Client: What chemical problem does this site pose?

Consultant: The target, a DHHA1 domain-containing protein from Poales, exposes a strand whose backbone needs hydrogen-bond partners. A binder must pair with it while accommodating the hydrophobic and charged side chains on either side.

Client: Here is the target: MWWCHQGLPIMVFSTDEASNKAVIYAGVPADAPNGFKVLDWLTPSIAPLKGKGGGGKNGLAQGQGSDASRVKEAMELATQIASMKLS

And here is the starting 66-residue minibinder: SRRFRNVERIEVEIDRSSGAWYIDLLVVLRDGSRRRIYAVLFGASREDVERVMRALADYARRRYAQ

The predicted pose of the binder on its target:
């Protein structure tokens, strides 16, 4: 996953309108403060998408969601959670 | 290879809110269908955001061109 080479916390949502599905990728660098774990970030963030996540190894996680219409809510959760963990 | 490239255009919006950068990348295909790729980035400089935006655009062109 190329975006995990950026050295910063990132979450990417790839959506398909026709199927109403999303694939989500998340990366957290190894030096993230407070032991910030990527799966603890991804899993609650994608709940509005009816999403399930997996991975967490090497700061990388991915998930899928069956309600892509709620991506903006998922991104707001991602921001809130990261703000709490990274500060 | 594909006979025609399927991507007609890519439109990008970048916004900053609540301490994060957001990318909203709309892929418009030649058949009128649309795909969207979103990203949220933390601790990013403007240069980081532009680098990620270019990478997402490149990914979209390859993904839908074959």
């Amino acid at each position: 996953m190329w975006w995990c080479h950026q050295g910063l916390p990132i979450m990417v949502f790839s959506t398909d309108e026709a199927s109403n599905k999303a694939v989500i990728y998340a990366g957290v660098p190894a030096d993230a403060p407070n032991g910030f774990k990527v799966l603890d970030w991804l899993t609650p963030s994608i709940a509005p998408l009816k999403g399930k996540g997996g991975g967490g190894k090497n700061g990388l996680a991915q998930g899928q969601g069956s309600d892509a219409s709620r991506v903006k809510e998922a991104m707001e959760l991602a921001t809130q959670i990261a703000s709490m963990k990274l500060s | 290879s594909r006979r025609f490239r399927n991507v007609e255009r890519i439109e990008v919006e970048i916004d900053r809110s609540s301490g994060a950068w957001y990318i909203d990348l709309l892929v418009v295909l030649r058949d009128g269908s649309r795909r969207r790729i979103y990203a949220v980035l933390f601790g990013a400089s403007r240069e980081d955001v532009e680098r990620v935006m270019r990478a997402l655009a490149d990914y979209a062109r390859r993904r839908y061109a074959q």

How do they meet?

Consultant: The binder's third strand pairs with the target from Pro9 to Thr15. Its second strand reaches target Met75 and Thr79, while its helix covers target Trp2, Ile10 and Val12. All structures and effects here are computed by comparing predicted interfaces, not measured. Each step builds on the best design so far, the reference.

Client: What happens with A20D, I37L, Y38H and L56V?

Consultant: The predicted effect is negative. Binder Asp20 and Leu37 settle against target Thr79 and Ser14, but His38 loses the tyrosine's contacts with target Thr15 and Lys72, and the shorter Val56 no longer reaches target Val12. Thinner packing may contribute, though no edit is isolated.

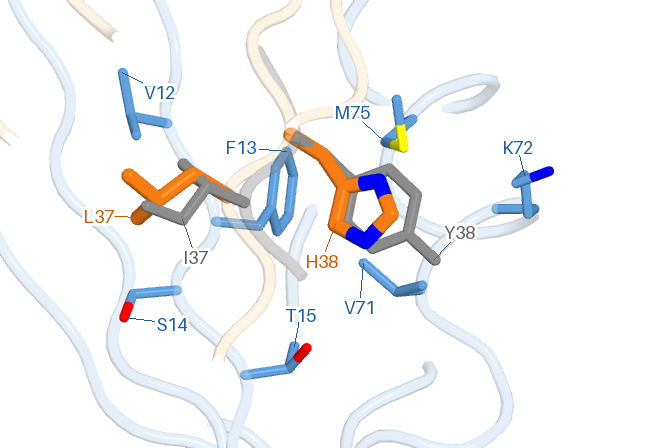
Y38H and I37L near target Phe13, Ser14 and Met75, with old side chains gray, new ones orange and target residues blue. Only one of the repeated predictions is pictured each time, with dashes for its possible hydrogen bonds; the discussion ignores those that don't recur across predictions.

Client: And A39V in the third strand, with V52A in the helix?

Consultant: The ranking barely moves. Binder Val39 gains packing against target Trp2, Ile10 and Val12, while Ala52 gives up the valine's hold on target Gln6 and Ile10. The gain and loss may cancel.

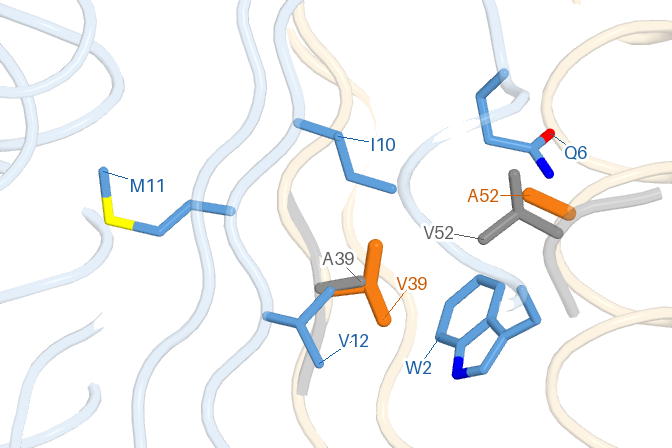
A39V and V52A beside target Trp2, Gln6, Ile10 and Val12.

Client: What about R34T and A39P?

Consultant: The predicted effect is neutral. Both positions only graze the target, before and after. Proline often distorts strands, and binder Arg36 loses a hydrogen bond to target Thr15, yet the backbone pairing survives.

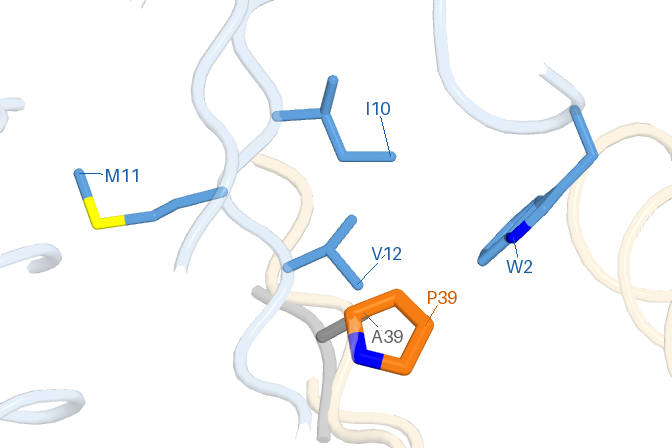
A39P near target Trp2, Ile10, Met11 and Val12.

Client: Suppose A39V comes with R35M?

Consultant: This ranks level with the reference. Binder Met35 still touches target Asp16 but cannot form arginine's salt bridge. Val39 adds hydrophobic contact with target Ile10 and Val12, possibly compensating.

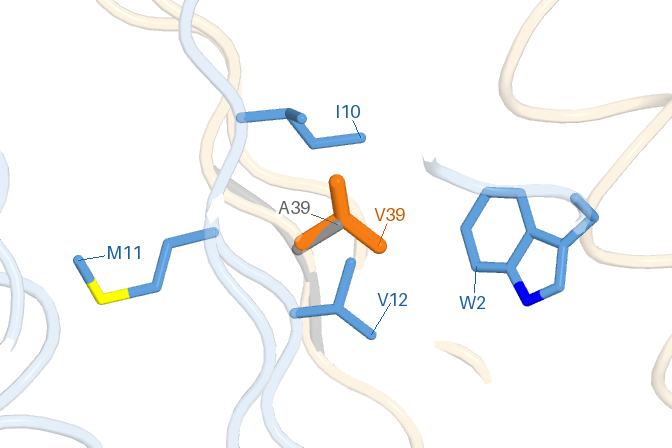
A39V facing target Ile10 and Val12.

Client: How do the loop edit S18D and the strand edit Y38H fare?

Consultant: They make no appreciable difference. Binder residue 18 stays at the margin, near target Thr79. His38 drops target Thr15 and Lys72 but keeps Phe13, Val71 and Met75, which suggests that histidine alone does not explain the first step's decline.

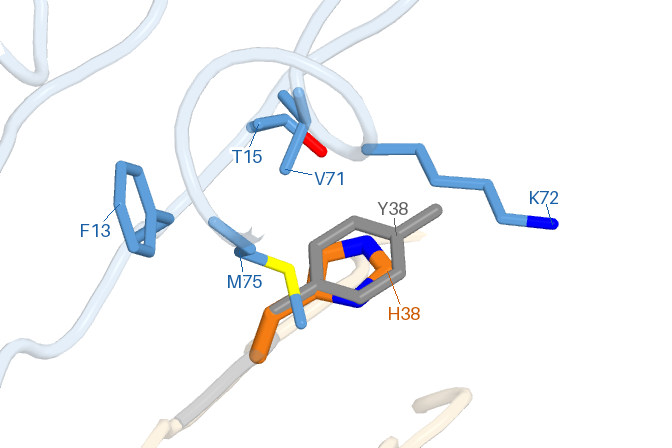
Y38H among target Phe13, Val71, Lys72 and Met75.

Client: What follows from Y38L, A39D, F42V and A44M?

Consultant: The design ranks far lower. Its placement on the target is too uncertain to describe new contacts. Plausibly, removing both aromatic rings from the pairing strand while putting a charge near target Val12 is too much at once.

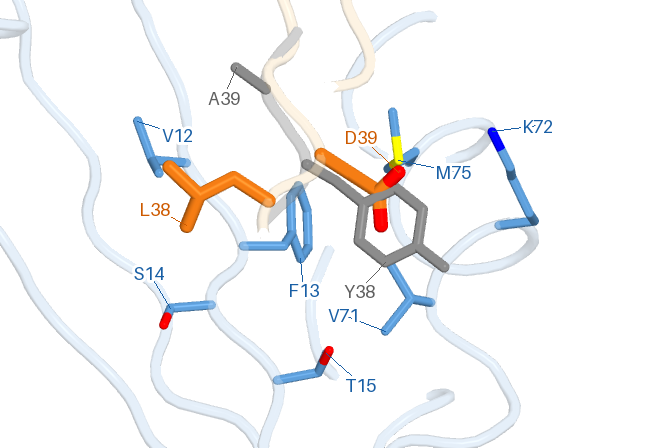
Y38L and A39D with target Val12, Phe13 and Met75.

Client: And R34E, L41F, F42L and R51E?

Consultant: The ranking holds steady. Binder Phe41 covers target Leu8 and Ile10 as leucine does. Leu42 keeps its backbone bond to target Pro9, but its packing shrinks to target Ala82. Glu51 loses the hydrogen bond to target Gln6, and Glu34 makes no lasting contact. The contacts do not explain why these losses cost so little.

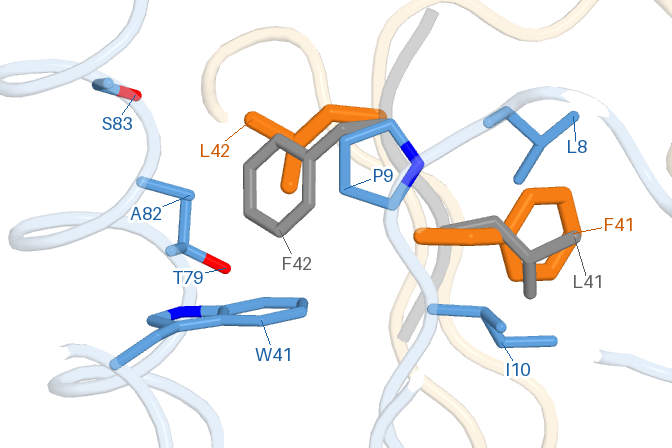
F42L and L41F near target Leu8, Pro9, Ile10 and Ala82.

Client: What about Y38L with the helix edits R51W, L56K and Y59F?

Consultant: The predicted effect is strongly negative. Binder Leu38 retains target Phe13, Val71 and Met75, and Phe59 leans on target Trp2. However, Trp51 trades the bond to target Gln6 for contact with His5, and Lys56 loses target Val12. A charge on this hydrophobic face is one plausible cause.

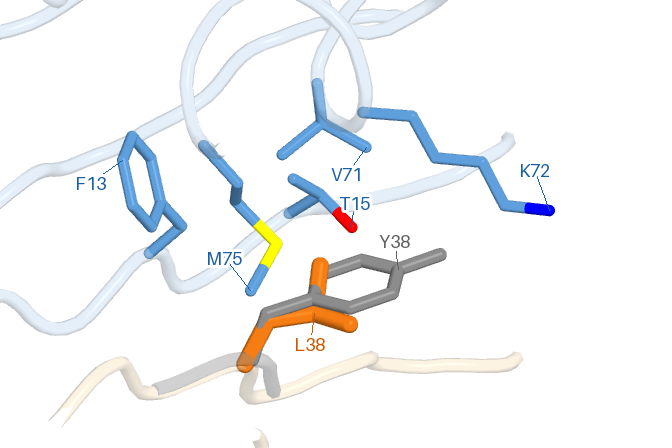
Y38L beside target Phe13, Val71 and Met75.

Client: How about I37L, A39F, V40M and V52W?

Consultant: That ranks lower. Packing spreads: binder Leu37 meets target Ser14, Phe39 meets Val12, Met40 reaches the target helix around Ala78, and Trp52 finds target Trp2 and Trp3. Yet the salt bridge to target Asp16 disappears, as does binder Asp48's contact with target Leu8. The added bulk may disturb the fit elsewhere.

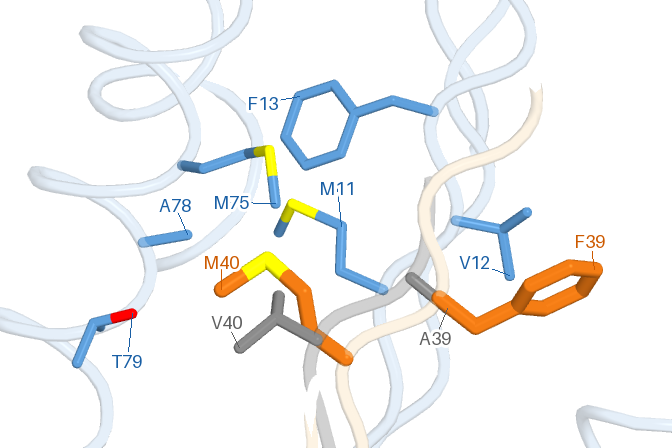
V40M and A39F with target Val12, Phe13, Met75 and Ala78.

Client: What do Y22F, L41I, A44R and A57L do?

Consultant: Their predicted effect is neutral. Lacking a hydroxyl, binder Phe22 rests against target Thr79 instead of hydrogen bonding to it, perhaps a fair exchange. Ile41 keeps target Ile10 but releases Leu8, while Arg44 and Leu57 have no stable partner.

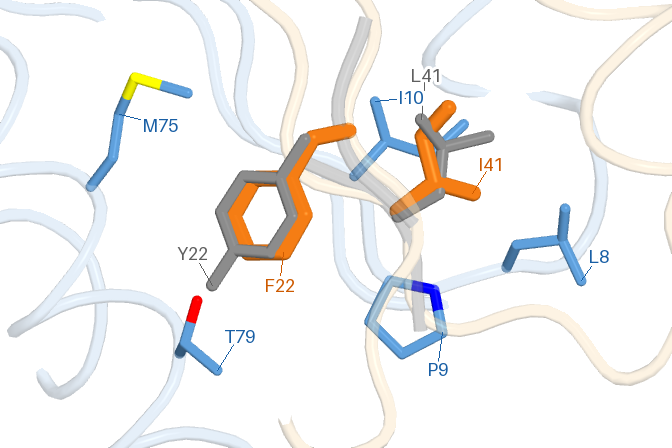
L41I and Y22F near target Leu8, Ile10, Met75 and Thr79.

Client: And Y38R with A65N, near the binder's end?

Consultant: This ranks higher and becomes the reference, carrying both edits forward. Binder Arg38 keeps the backbone bond to target Phe13 and the packing on Met75, but sheds the ring's other contacts and sits near the like-charged target Lys72. Residue 65 stays off the interface. These contacts do not account for the gain.

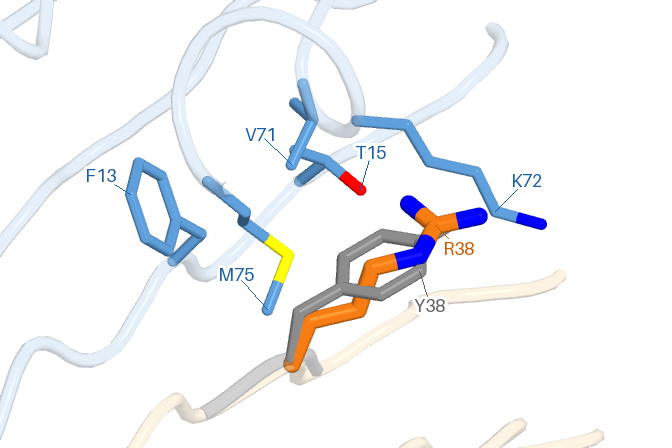
Y38R beside target Phe13, Lys72 and Met75.

Client: From there, what about R35K, I37S, R38F and Y59V?

Consultant: The predicted effect is negative. Binder Lys35 preserves the salt bridge to target Asp16, Ser37 hydrogen bonds to target Ser14, and Phe38 regains packing on target Phe13 and Val71. Residue 59 moves from target Trp3 to Trp2, and binder Leu56 also loses Trp3. Reduced cover of that tryptophan might matter, but the cause is unclear.

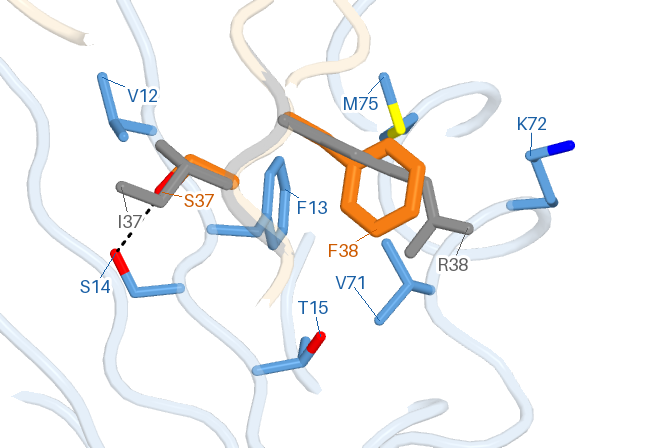
R38F and I37S near target Phe13, Ser14, Val71 and Met75.

Client: What happens with R35P, V40N, L56E and Y59R?

Consultant: It ranks far below the reference. The binder shifts, and Pro35, Asn40 and Arg59 all disengage, losing the salt bridge to target Asp16, the backbone bond to Met11 and the contact with Trp3. Glu56 merely brushes target Trp2. Proline in the strand and polar groups on hydrophobic surfaces probably undermine the pairing together.

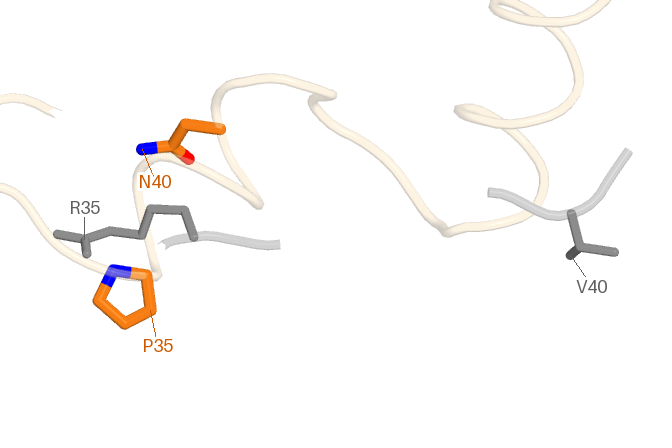
V40N and R35P, with the old binder laid onto the new pose.

Client: And F42E with L56P?

Consultant: The pair ranks lower. Binder Glu42 keeps the phenylalanine's contacts and adds hydrogen bonds to target Thr79. Pro56 exchanges target Trp3 and Val12 for Trp2, and its helix neighbours Ala55 and Tyr59 lose their tryptophan contacts. That suggests a distorted helix, although partly burying glutamate could also be costly.

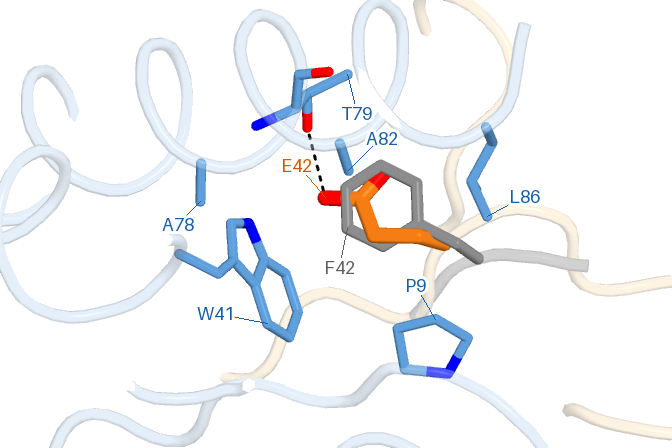
F42E among target Pro9, Trp41, Thr79 and Ala82.

Client: How do N6R, Y22W, R35H and L41V fare?

Consultant: The predicted effect is positive, and all four enter the reference. Binder Trp22 keeps target Met75 and the hydrogen bond to Thr79 while extending to Glu76, as suits a larger ring with its own donor. His35 hydrogen bonds to target Asp16 in place of the salt bridge, Val41 still covers target Leu8 and Ile10, and Arg6 lies outside the interface. Binder Arg34 also pairs its backbone with target Glu17. The broader ring and longer pairing may both help, but the credit belongs to the set.

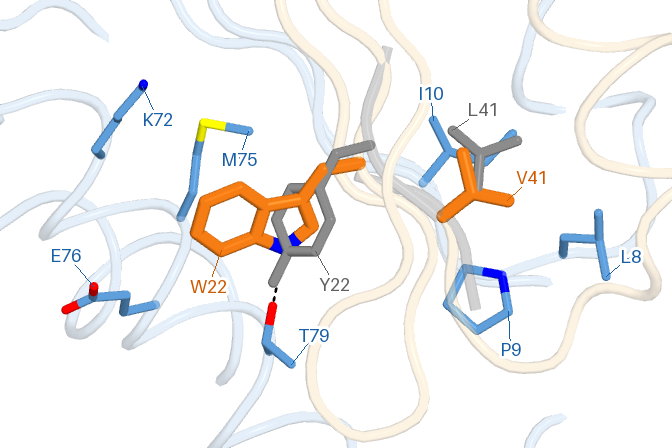
Y22W and L41V with target Leu8, Ile10, Met75, Glu76 and Thr79.

Client: What about V41I, G43S, A44E and L56A?

Consultant: The ranking is essentially unchanged, so the reference stays. Binder Ile41 keeps target Leu8 and Ile10. In the loop, Ser43 only skims that leucine and Glu44 leaves it. Ala56 retains target Trp2 without Val12, so losing Val12 seems insufficient to explain the earlier declines involving this position.

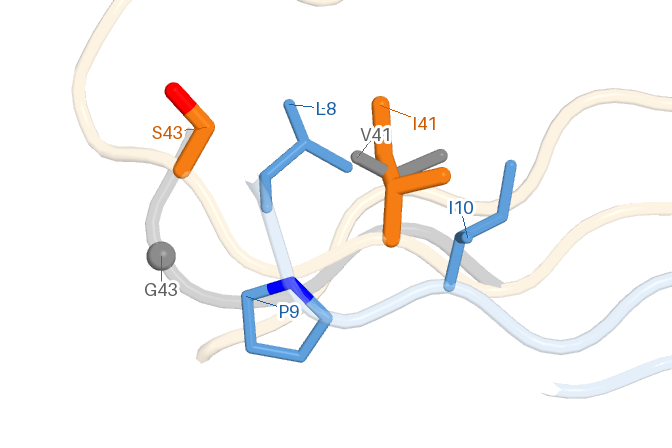
V41I and G43S near target Leu8, Pro9 and Ile10.

Client: And V28I, R38E, F42A and S45T?

Consultant: The predicted effect is neutral. Binder Glu38 and Asp24 form salt bridges with target Lys72. Ala42 keeps its backbone bond to target Pro9 but loses Ala82, Ser83 and Leu86, while Ile28 and Thr45 remain out of contact. Better charge matching may offset lost packing.

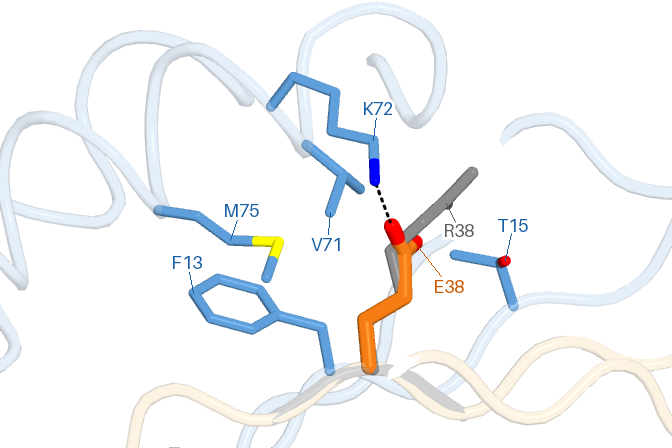
R38E beside target Phe13, Lys72 and Met75.

Client: Which design ranks highest overall?

Consultant: The one carrying N6R, Y22W, R35H, Y38R, L41V and A65N. It ranks above the start, with a confidently predicted interface: SRRFRRVERIEVEIDRSSGAWWIDLLVVLRDGSRHRIRAVVFGASREDVERVMRALADYARRRYNQ

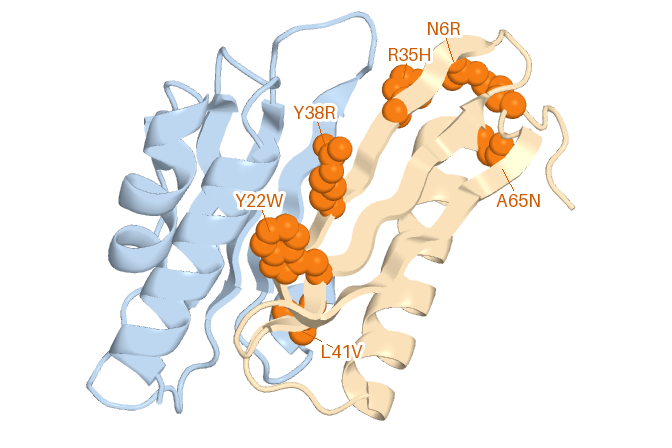
The final complex, with the target pale blue, the binder pale orange and side chains that differ from the start as orange spheres.

Client: So what does this target want from a binder?

Consultant: The predictions favor a long paired strand, with the backbones of binder residues 34, 36, 38, 40 and 42 bonded to target Glu17, Thr15, Phe13, Met11 and Pro9. Around it, they favor an aromatic hydrogen-bond donor at binder position 22 for target Met75 and Thr79, a polar partner at 35 for target Asp16, and a hydrophobic residue at 41 for target Leu8 and Ile10.

Binder position 38 needs no ring: the best design has arginine against target Met75, and glutamate is tolerated alongside other edits. Phenylalanine at 42 reaches the target helix, though leucine and alanine appear in designs that hold their rank. Binder positions 52, 55, 56 and 59 supply hydrophobic cover around target Trp2.

The predictions disfavor designs with charge or proline at binder position 56, aspartate at 39, asparagine at 40, or added bulk at 39, 40 and 52 together. Each warning rests on combined edits, so none is established for a single residue.